Working a nanobody into the groove of a RelE/ParE-family toxin

The target is a RelE/ParE-family toxin from Alphaproteobacteria, the toxin half of a bacterial toxin-antitoxin pair. The sequence used may be one domain of a longer protein.

Target sequence: MKVVVREAARRDLDDIFNWISKDSPRAANIVVERIVLRVNRLATPGLASIGRPGLVEGTRELIEPPYIIVYRIDIAANELIVLNIVHGARKRDG

The binder is a nanobody, a single antibody domain that grips mostly with three loops, CDR1 to CDR3. Residues are numbered sequentially along each chain, not by an antibody scheme.

Starting binder: QVQLVETGGGLVQPGGSLRLSCTASGFTFSKKHMTWYRQAPGKQRELVAVISPDGGRANYTDSVRGRFTISRDNTKNMVYLQMNSLKPEDTAVYYCNVVWYNSWGQGTQVTVSS

Predicted complex (target, then binder):
């Protein structure tokens, strides 16, 4: 399954890296590695559905503590679309 | 804009080695995580390796761990992939990129065949 990353998710990853790097560049690198490898694993055939239904209809969430990877599956295009990476302790409803 | 040029591919026998190189421009290289991906015929592009901006940390997919080594030279804006103990299933076009960018070079062909 092809991974497609939306600009918002790219910015989220950069923001996470920059925020953690203020105190620990090593921890920031570990978090980026973990998220990138987890999304790659999620795109493996048969694994994309292991996330839970997301807050927005048509989205799914994979928990990678303390973060949540918000994604969508486009079956017709055979794509896993990464929409956002959010911190699980932050408010996400409006 | 982001430009990525991959070189060093070729034909090797099983058990052989190759070293791939990537020249990168159009962004602040030393501040970005860099990756290698590969795409075999009829398959999806898959992550191979990722390296931290300062080169101090690297990680790999399970299929290549222990055989491949990603490295970088921030003075030359280059990323490398040392591939050892090559197997026929490593046959693919190999691409470098900034983590989660959609700007792709032409890639470099690696063929492992007896």
């Amino acid at each position: 399954m092809k991974v497609v990353v939306r600009e918002a998710a790219r910015r989220d990853l950069d923001d996470i890296f920059n925020w953690i790097s203020k105190d620990s560049p090593r921890a920031a690198n570990i978090v980026v590695e973990r998220i990138v490898l987890r999304v790659n694993r999620l795109a493996t055939p048969g694994l994309a559905s292991i996330g839970r239904p997301g807050l927005v209809e048509g989205t799914r969430e994979l928990i990678e503590p303390p973060y949540i990877i918000v994604y969508r599956i486009d079956i017709a295009a055979n794509e896993l679309i990464v929409l956002n990476i959010v911190h699980g302790a932050r408010k996400r409803d409006g | 804009q982001v430009q990525l040029v991959e070189t060093g591919g070729g034909l090797v026998q099983p058990g052989g080695s190759l070293r791939l190189s990537c020249t990168a421009s159009g962004f602040t290289f030393s501040k970005k995580h860099m990756t290698w991906y590969r795409q075999a015929p009829g398959k999806q592009r898959e992550l191979v390796a990722v390296i931290s901006p300062d080169g101090g940390r690297a990680n790999y997919t399970d299929s290549v761990r222990g055989r491949f080594t990603i490295s970088r030279d921030n003075t030359k804006n280059m990323v490398y992939l040392q591939m050892n103990s090559l197997k026929p299933e490593d046959t693919a076009v190999y691409y470098c990129n900034v983590v989660w960018y959609n700007s792709w070079g032409q890639g470099t062909q690696v063929t492992v065949s007896s």

Nothing here was measured at the bench: the structures are predicted, and each effect was called from a structure prediction model's own score for the interface.

In the starting model, the nanobody lies mainly against the target's helices. Its Trp100, in CDR3, is buried among target residues including Val5, Leu13, Val36 and Val39, while its backbone hydrogen-bonds to Arg10. CDR1 offers His33 to Phe17, Asn29 and Val32. CDR2 runs past Asn29 and Glu33, with Arg57 forming a salt bridge to Glu33 though it also lies near the like-charged Arg26. From the framework, Leu47 rests on Asn40. Each round below tests one or two substitutions on the running best.

Round one paired arginine 57 to serine with valine 99 to tryptophan. Arg57 held the salt bridge to the target's Glu33, and Val99, in CDR3, lay against Val36. The pair was predicted to render the binder far less potent at binding the target, so the start remained the running best. The model could not place either new residue reliably. Serine cannot replace arginine's charge and tryptophan is much bulkier than valine, but the round cannot say which mattered.

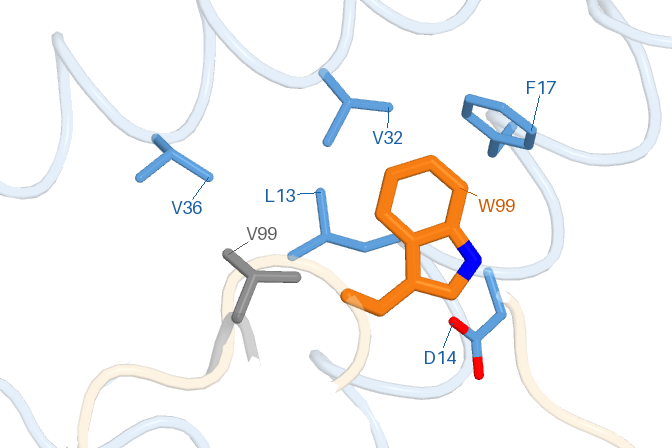
Valine 99 to tryptophan, with the old side chain in gray, the new one in orange and target residues including Phe17, Val32 and Val36 in blue. Only one of the repeated predictions is pictured each time, with dashes for its possible hydrogen bonds; some don't hold up in repeat predictions, and the text doesn't count them.

Round two changed histidine 33 to phenylalanine and alanine 58 to glycine. His33 touched Phe17 and Val32 and hydrogen-bonded to Asn29; Ala58, in CDR2, only grazed Glu33. When the two were modeled together, the complex with the target was predicted to be stabilized, and both were carried forward. Phe33 now lay against Phe17, Asn29, Val32 and Glu33, and Ser52 gained hydrogen bonds to Asn29 and Glu33, although Arg57 lost its salt bridge. An aromatic ring probably suits the greasy Phe17 and Val32, but the credit is shared with glycine 58.

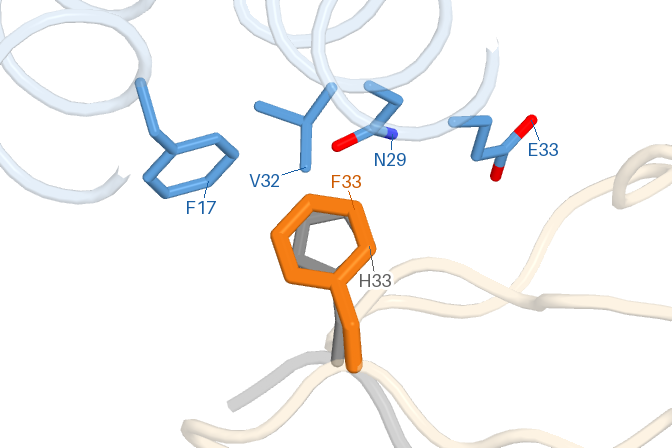
Histidine 33 to phenylalanine, beside the target's Phe17, Asn29, Val32 and Glu33.

Round three brought proline 53 to valine and asparagine 59 to serine, both in CDR2. Pro53 made only slight contact with Asn29, while Asn59 lay against Leu37. With both in place, binding was predicted to fall, and neither was kept. Val53 reached Phe17, Ser59 hydrogen-bonded to Glu33 and Arg57 recovered its salt bridge, yet Ser52 lost its hydrogen bonds. Serine may be too small to cover Leu37, though the two changes were not separated.

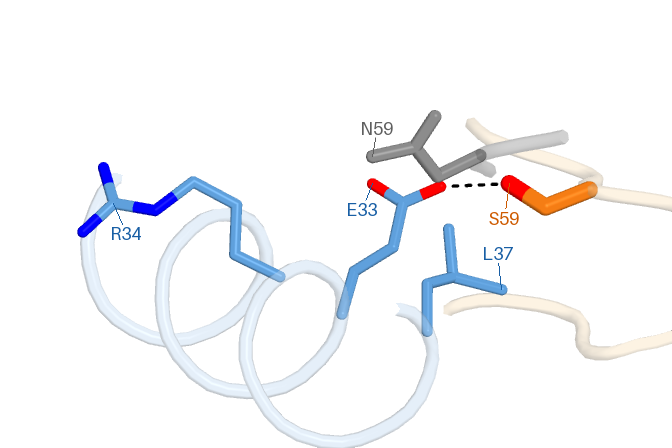
Asparagine 59 to serine, near the target's Glu33, Arg34 and Leu37.

Round four tried serine 52 to asparagine with aspartate 54 to glutamine. Both old residues hydrogen-bonded to Asn29, and the backbone of Ser52 also bonded to Glu33. By the model's reckoning, the double variant was as good a binder as the running best, which therefore stayed in place. Asn52 kept its packing against Asn29 but lost the hydrogen bonds, while Gln54 still bonded to Asn29. Gains around Trp100 may have offset the losses.

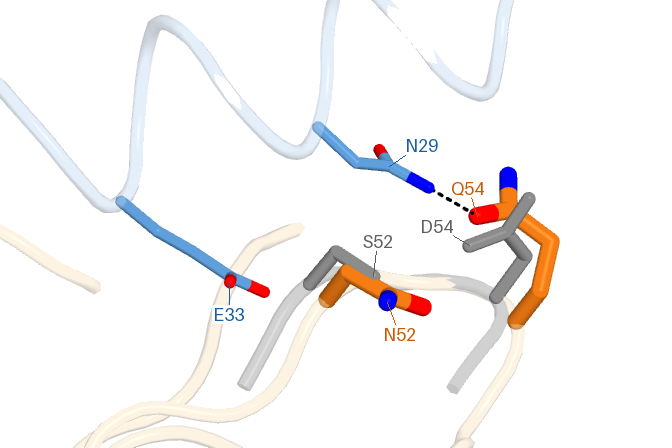
Serine 52 to asparagine and aspartate 54 to glutamine, facing the target's Asn29 and Glu33.

Round five took serine 52 to glycine. That serine packed against Asn29 and hydrogen-bonded to it, with its backbone bonded to Glu33. Should the substitution be adopted, the model predicted, the target would be held more tightly; glycine 52 joined the running best. The backbone bond to Glu33 survived, Val50 picked up Val36, and the backbone of Asp54 now bonded to Asn29. A likely reading is that losing the side chain let the loop settle closer.

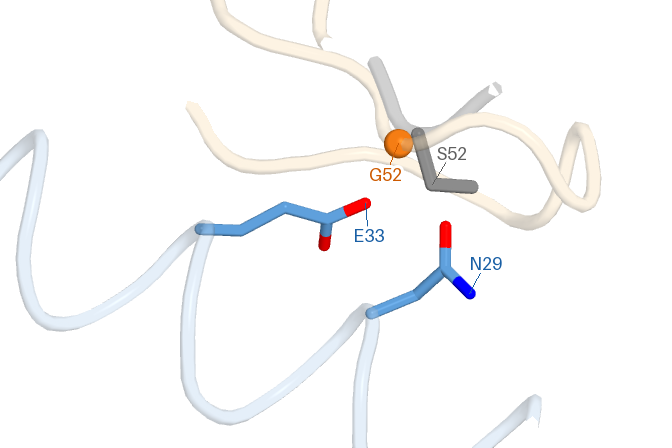
Serine 52 to glycine, opposite the target's Asn29 and Glu33.

Round six replaced phenylalanine 33 with tryptophan. Phe33 was touching Phe17, Asn29, Val32 and Glu33. Applied to this binder, the substitution was predicted to yield a much looser binder of the target, and phenylalanine stayed. Trp33 kept Phe17 and Val32 but lost Asn29 and Glu33, and Asp54 lost its backbone bond to Asn29. The larger ring system is probably too big for this space.

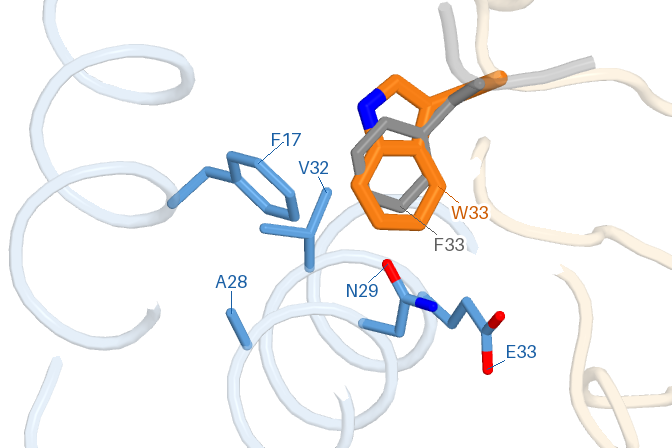
Phenylalanine 33 to tryptophan, among target residues including Phe17, Asn29, Val32 and Glu33.

Round seven changed arginine 57 to threonine. By now Arg57 made only slight contact with the target's Arg26. The substitution was predicted to render the binder neither more nor less potent at binding the target, and arginine was retained. Thr57 touched Arg26 just as lightly, while the backbone of Gly55 gained a hydrogen bond to Asn29. With its salt bridge already gone, the arginine probably had little to lose.

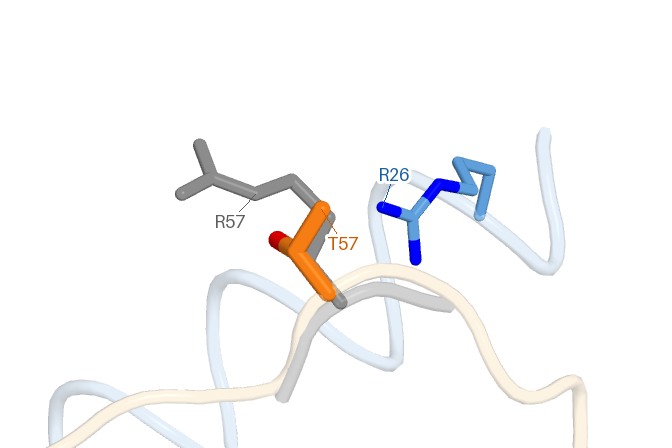
Arginine 57 to threonine, near the target's Arg26.

Round eight combined glycine 52 to lysine with arginine 57 to tyrosine. Gly52 gave a backbone hydrogen bond to Glu33, and Arg57 lightly brushed Arg26. When the pair was modeled, the complex with the target was predicted to be strongly destabilized, and the running best stood. Neither new side chain settled in a dependable position, so the contacts offer no explanation. A long lysine may crowd the spot glycine left open, but the tyrosine could share the blame.

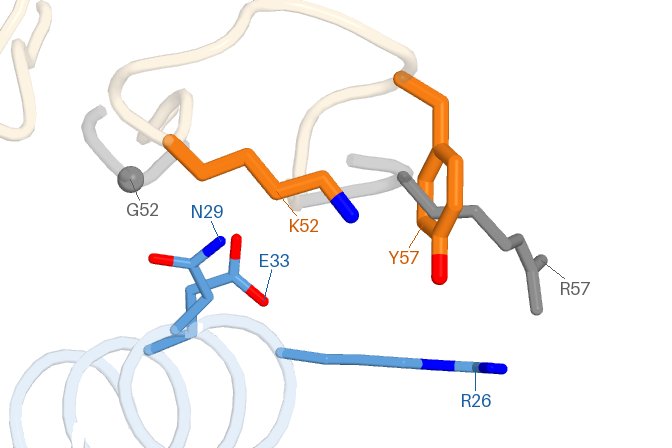
Glycine 52 to lysine and arginine 57 to tyrosine, by the target's Arg26, Asn29 and Glu33.

Round nine joined isoleucine 51 to arginine with glycine 52 to glutamine. Ile51 scarcely reached Glu33; Gly52 still held it through the backbone. With both in place, binding was predicted to fall steeply, and both were dropped. Gln52 hydrogen-bonded to Glu33 and lay on Asn29, but Arg51 found no lasting contact and Val50 lost both Glu33 and Val36. Added bulk and charge may have disturbed the loop, with the two effects left unseparated.

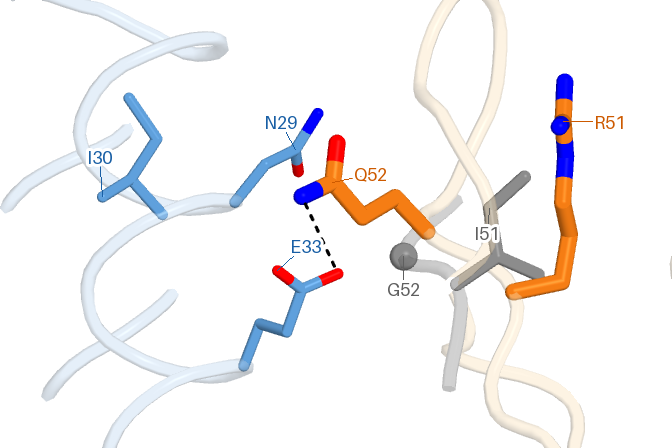
Isoleucine 51 to arginine and glycine 52 to glutamine, near the target's Asn29, Ile30 and Glu33.

Round ten took glycine 56 to tyrosine. Gly56, in CDR2, made only passing contact with Arg26. By the model's reckoning, the tyrosine variant was a stronger binder than the running best, and it took over that place. Tyr56 now lay against Arg26, where an aromatic ring can pair favorably with arginine's positive charge.

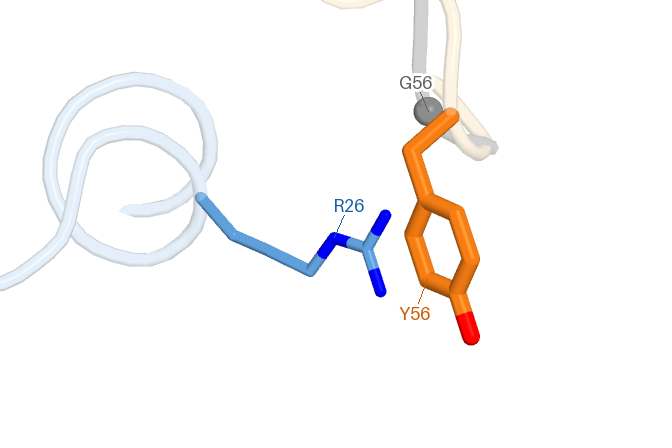
Glycine 56 to tyrosine, beside the target's Arg26.

Round eleven paired aspartate 54 to phenylalanine with tyrosine 101 to proline. Asp54 packed on Asn29 and bonded to it through its backbone, despite lying near the like-charged Glu33; Tyr101, in CDR3, just met Arg10. Should both be adopted, the target was predicted to be held far more weakly, so neither was. Neither new residue could be placed with any certainty, and the contacts do not show which did the harm.

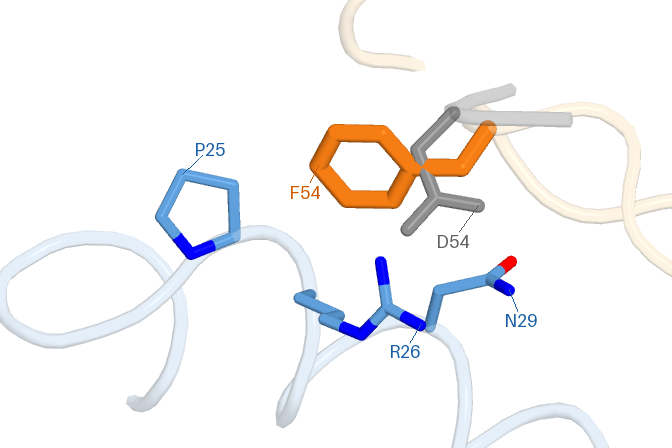
Aspartate 54 to phenylalanine, near the target's Pro25, Arg26 and Asn29.

Round twelve put tryptophan at both 54 and 56, replacing aspartate and tyrosine. Asp54 was engaged with Asn29, and Tyr56 with Arg26. Applied to this binder, the pair was predicted to yield a far looser binder of the target, and the running best was unchanged. Trp54 covered Phe17, Pro25 and Asn29, and Trp56 kept Arg26, so contacts alone do not explain the drop. Two such large side chains may strain the loop.

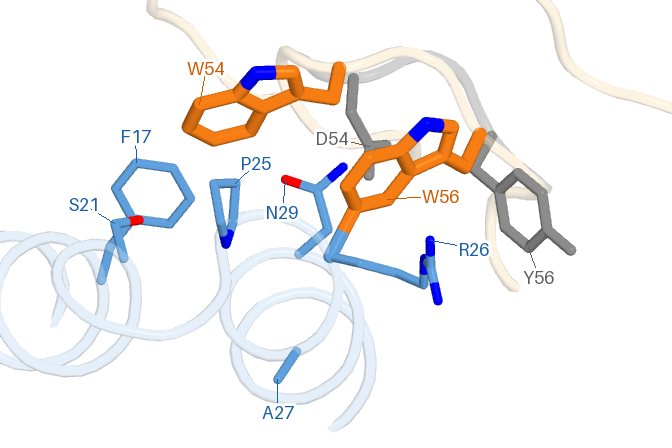
Aspartate 54 and tyrosine 56 both to tryptophan, near target residues including Phe17, Pro25, Arg26 and Asn29.

Round thirteen changed phenylalanine 33 to methionine. The phenylalanine still sat against Phe17, Asn29, Val32 and Glu33. The substitution was predicted to render the binder far less potent at binding the target, and it was not kept. Met33 held Val32 and Glu33 and added Val36, but lost Phe17 and Asn29. A flexible, non-aromatic chain is probably a poor partner for Phe17's ring.

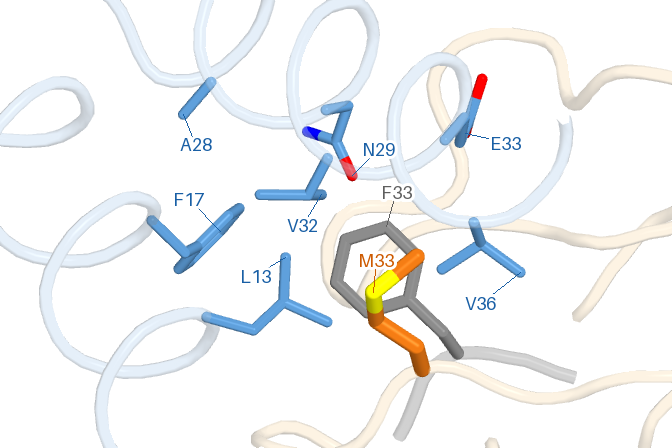
Phenylalanine 33 to methionine, among target residues including Phe17, Asn29, Val32 and Val36.

Round fourteen returned glycine 58 to alanine, the starting residue. Gly58 made only faint contact with Glu33. When the substitution was modeled, the complex with the target was predicted to be strongly destabilized, so glycine remained. Alanine 58 had no reliable position, and such slight contacts cannot account for the size of the effect. Even one extra methyl group may be too much here.

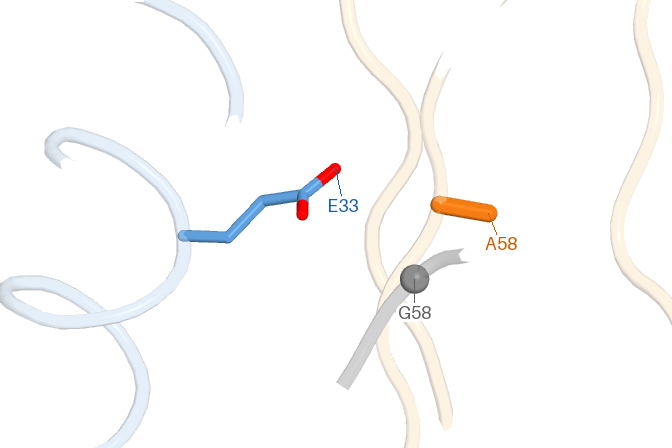
Glycine 58 to alanine, by the target's Glu33.

Round fifteen took aspartate 54 to threonine. Asp54 packed on Asn29, bonded to it through its backbone and lay near Glu33's like charge. With threonine in place, binding was predicted to stay level, and aspartate was kept. Thr54 hydrogen-bonded to Asn29 and touched Pro25 as well. Keeping a hydrogen bond to Asn29 may be why little changed.

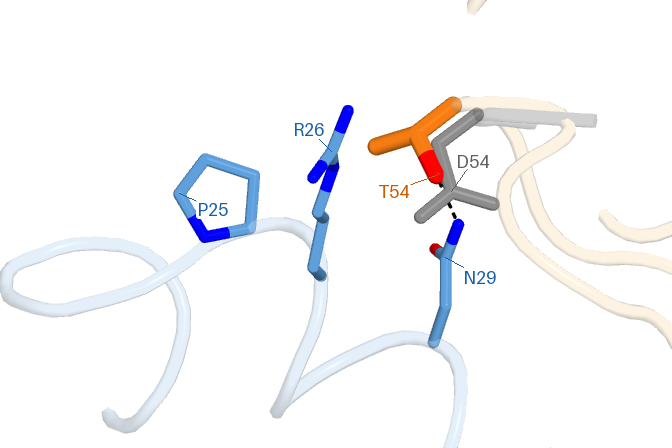
Aspartate 54 to threonine, near the target's Pro25, Arg26 and Asn29.

Round sixteen changed tryptophan 100 to methionine. Trp100 was packed against Val5, Leu13, Val36 and Val39, with a backbone hydrogen bond to Arg10. By the model's reckoning, the methionine variant was a much weaker binder than the running best, and tryptophan stayed. Met100 kept only Val5 and Val39, though Tyr37 gained a hydrogen bond to Asn40. The slimmer side chain probably leaves the greasy pocket underfilled.

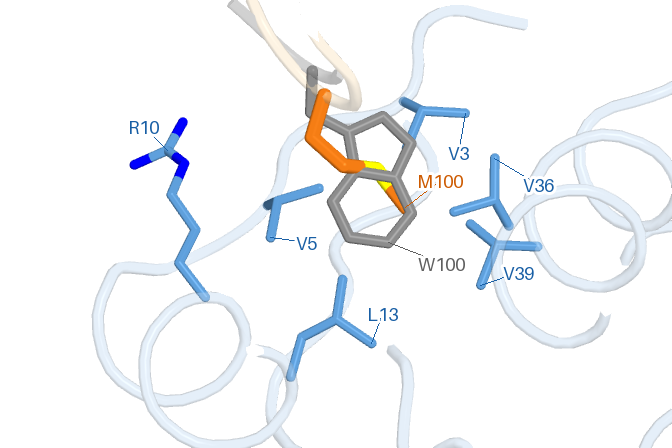
Tryptophan 100 to methionine, among target residues including Val5, Arg10, Leu13, Val36 and Val39.

Round seventeen tried aspartate 54 to glutamine, this time alone. Asp54 had the same contacts with Asn29 and the same proximity to Glu33. Should glutamine be adopted, the target was predicted to be held equally tightly, so the running best did not change. Gln54 kept the backbone bond to Asn29 and added Pro25. As with threonine, an uncharged polar residue seems to serve about as well.

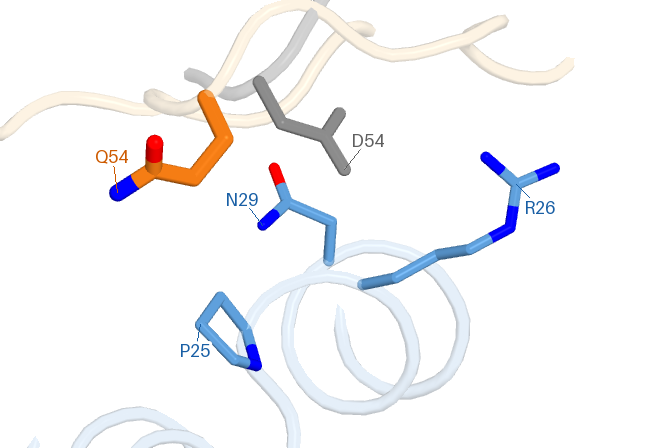
Aspartate 54 to glutamine, near the target's Pro25, Arg26 and Asn29.

The overall best is therefore the round-ten design, carrying phenylalanine 33, glycine 52, tyrosine 56 and glycine 58. It is predicted to bind far better than the start.

Final binder: QVQLVETGGGLVQPGGSLRLSCTASGFTFSKKFMTWYRQAPGKQRELVAVIGPDGYRGNYTDSVRGRFTISRDNTKNMVYLQMNSLKPEDTAVYYCNVVWYNSWGQGTQVTVSS

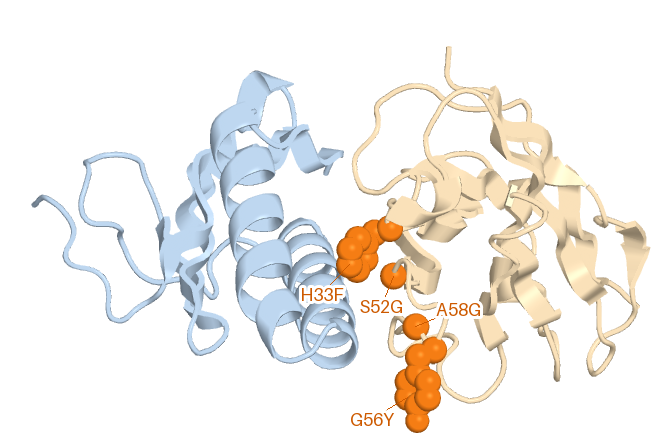
The whole final complex, with the target in pale blue, the binder in pale orange and the side chains that differ from the start as orange spheres.

What does this target want from a binder? The predictions favor a large aromatic anchor at position 100, where tryptophan fills the greasy pocket formed by Val5, Leu13, Val36 and Val39, and methionine falls well short. At 33 they favor phenylalanine against Phe17 and Val32; tryptophan and methionine both lost heavily.

CDR2 needs restraint next to Asn29 and Glu33. Glycine is favored at 52, where serine did less well and lysine and glutamine appeared only in failing pairs, and at 58, where even alanine was costly. Position 54 tolerates aspartate, threonine or glutamine beside Asn29, but avoid large aromatics there: phenylalanine and tryptophan both came in poor pairs, so that warning is tentative. At 56, tyrosine is favored against Arg26. Position 57 accepts arginine or threonine, so it looks like a minor contributor.

Keeping valine at 99 and asparagine at 59, against Val36 and Leu37, is the cautious choice, since their replacements were tested only in losing pairs. In short, the predictions favor filling the greasy groove with well-sized aromatics, keeping the loop slim beside Glu33, and not assuming that more contacts mean tighter binding.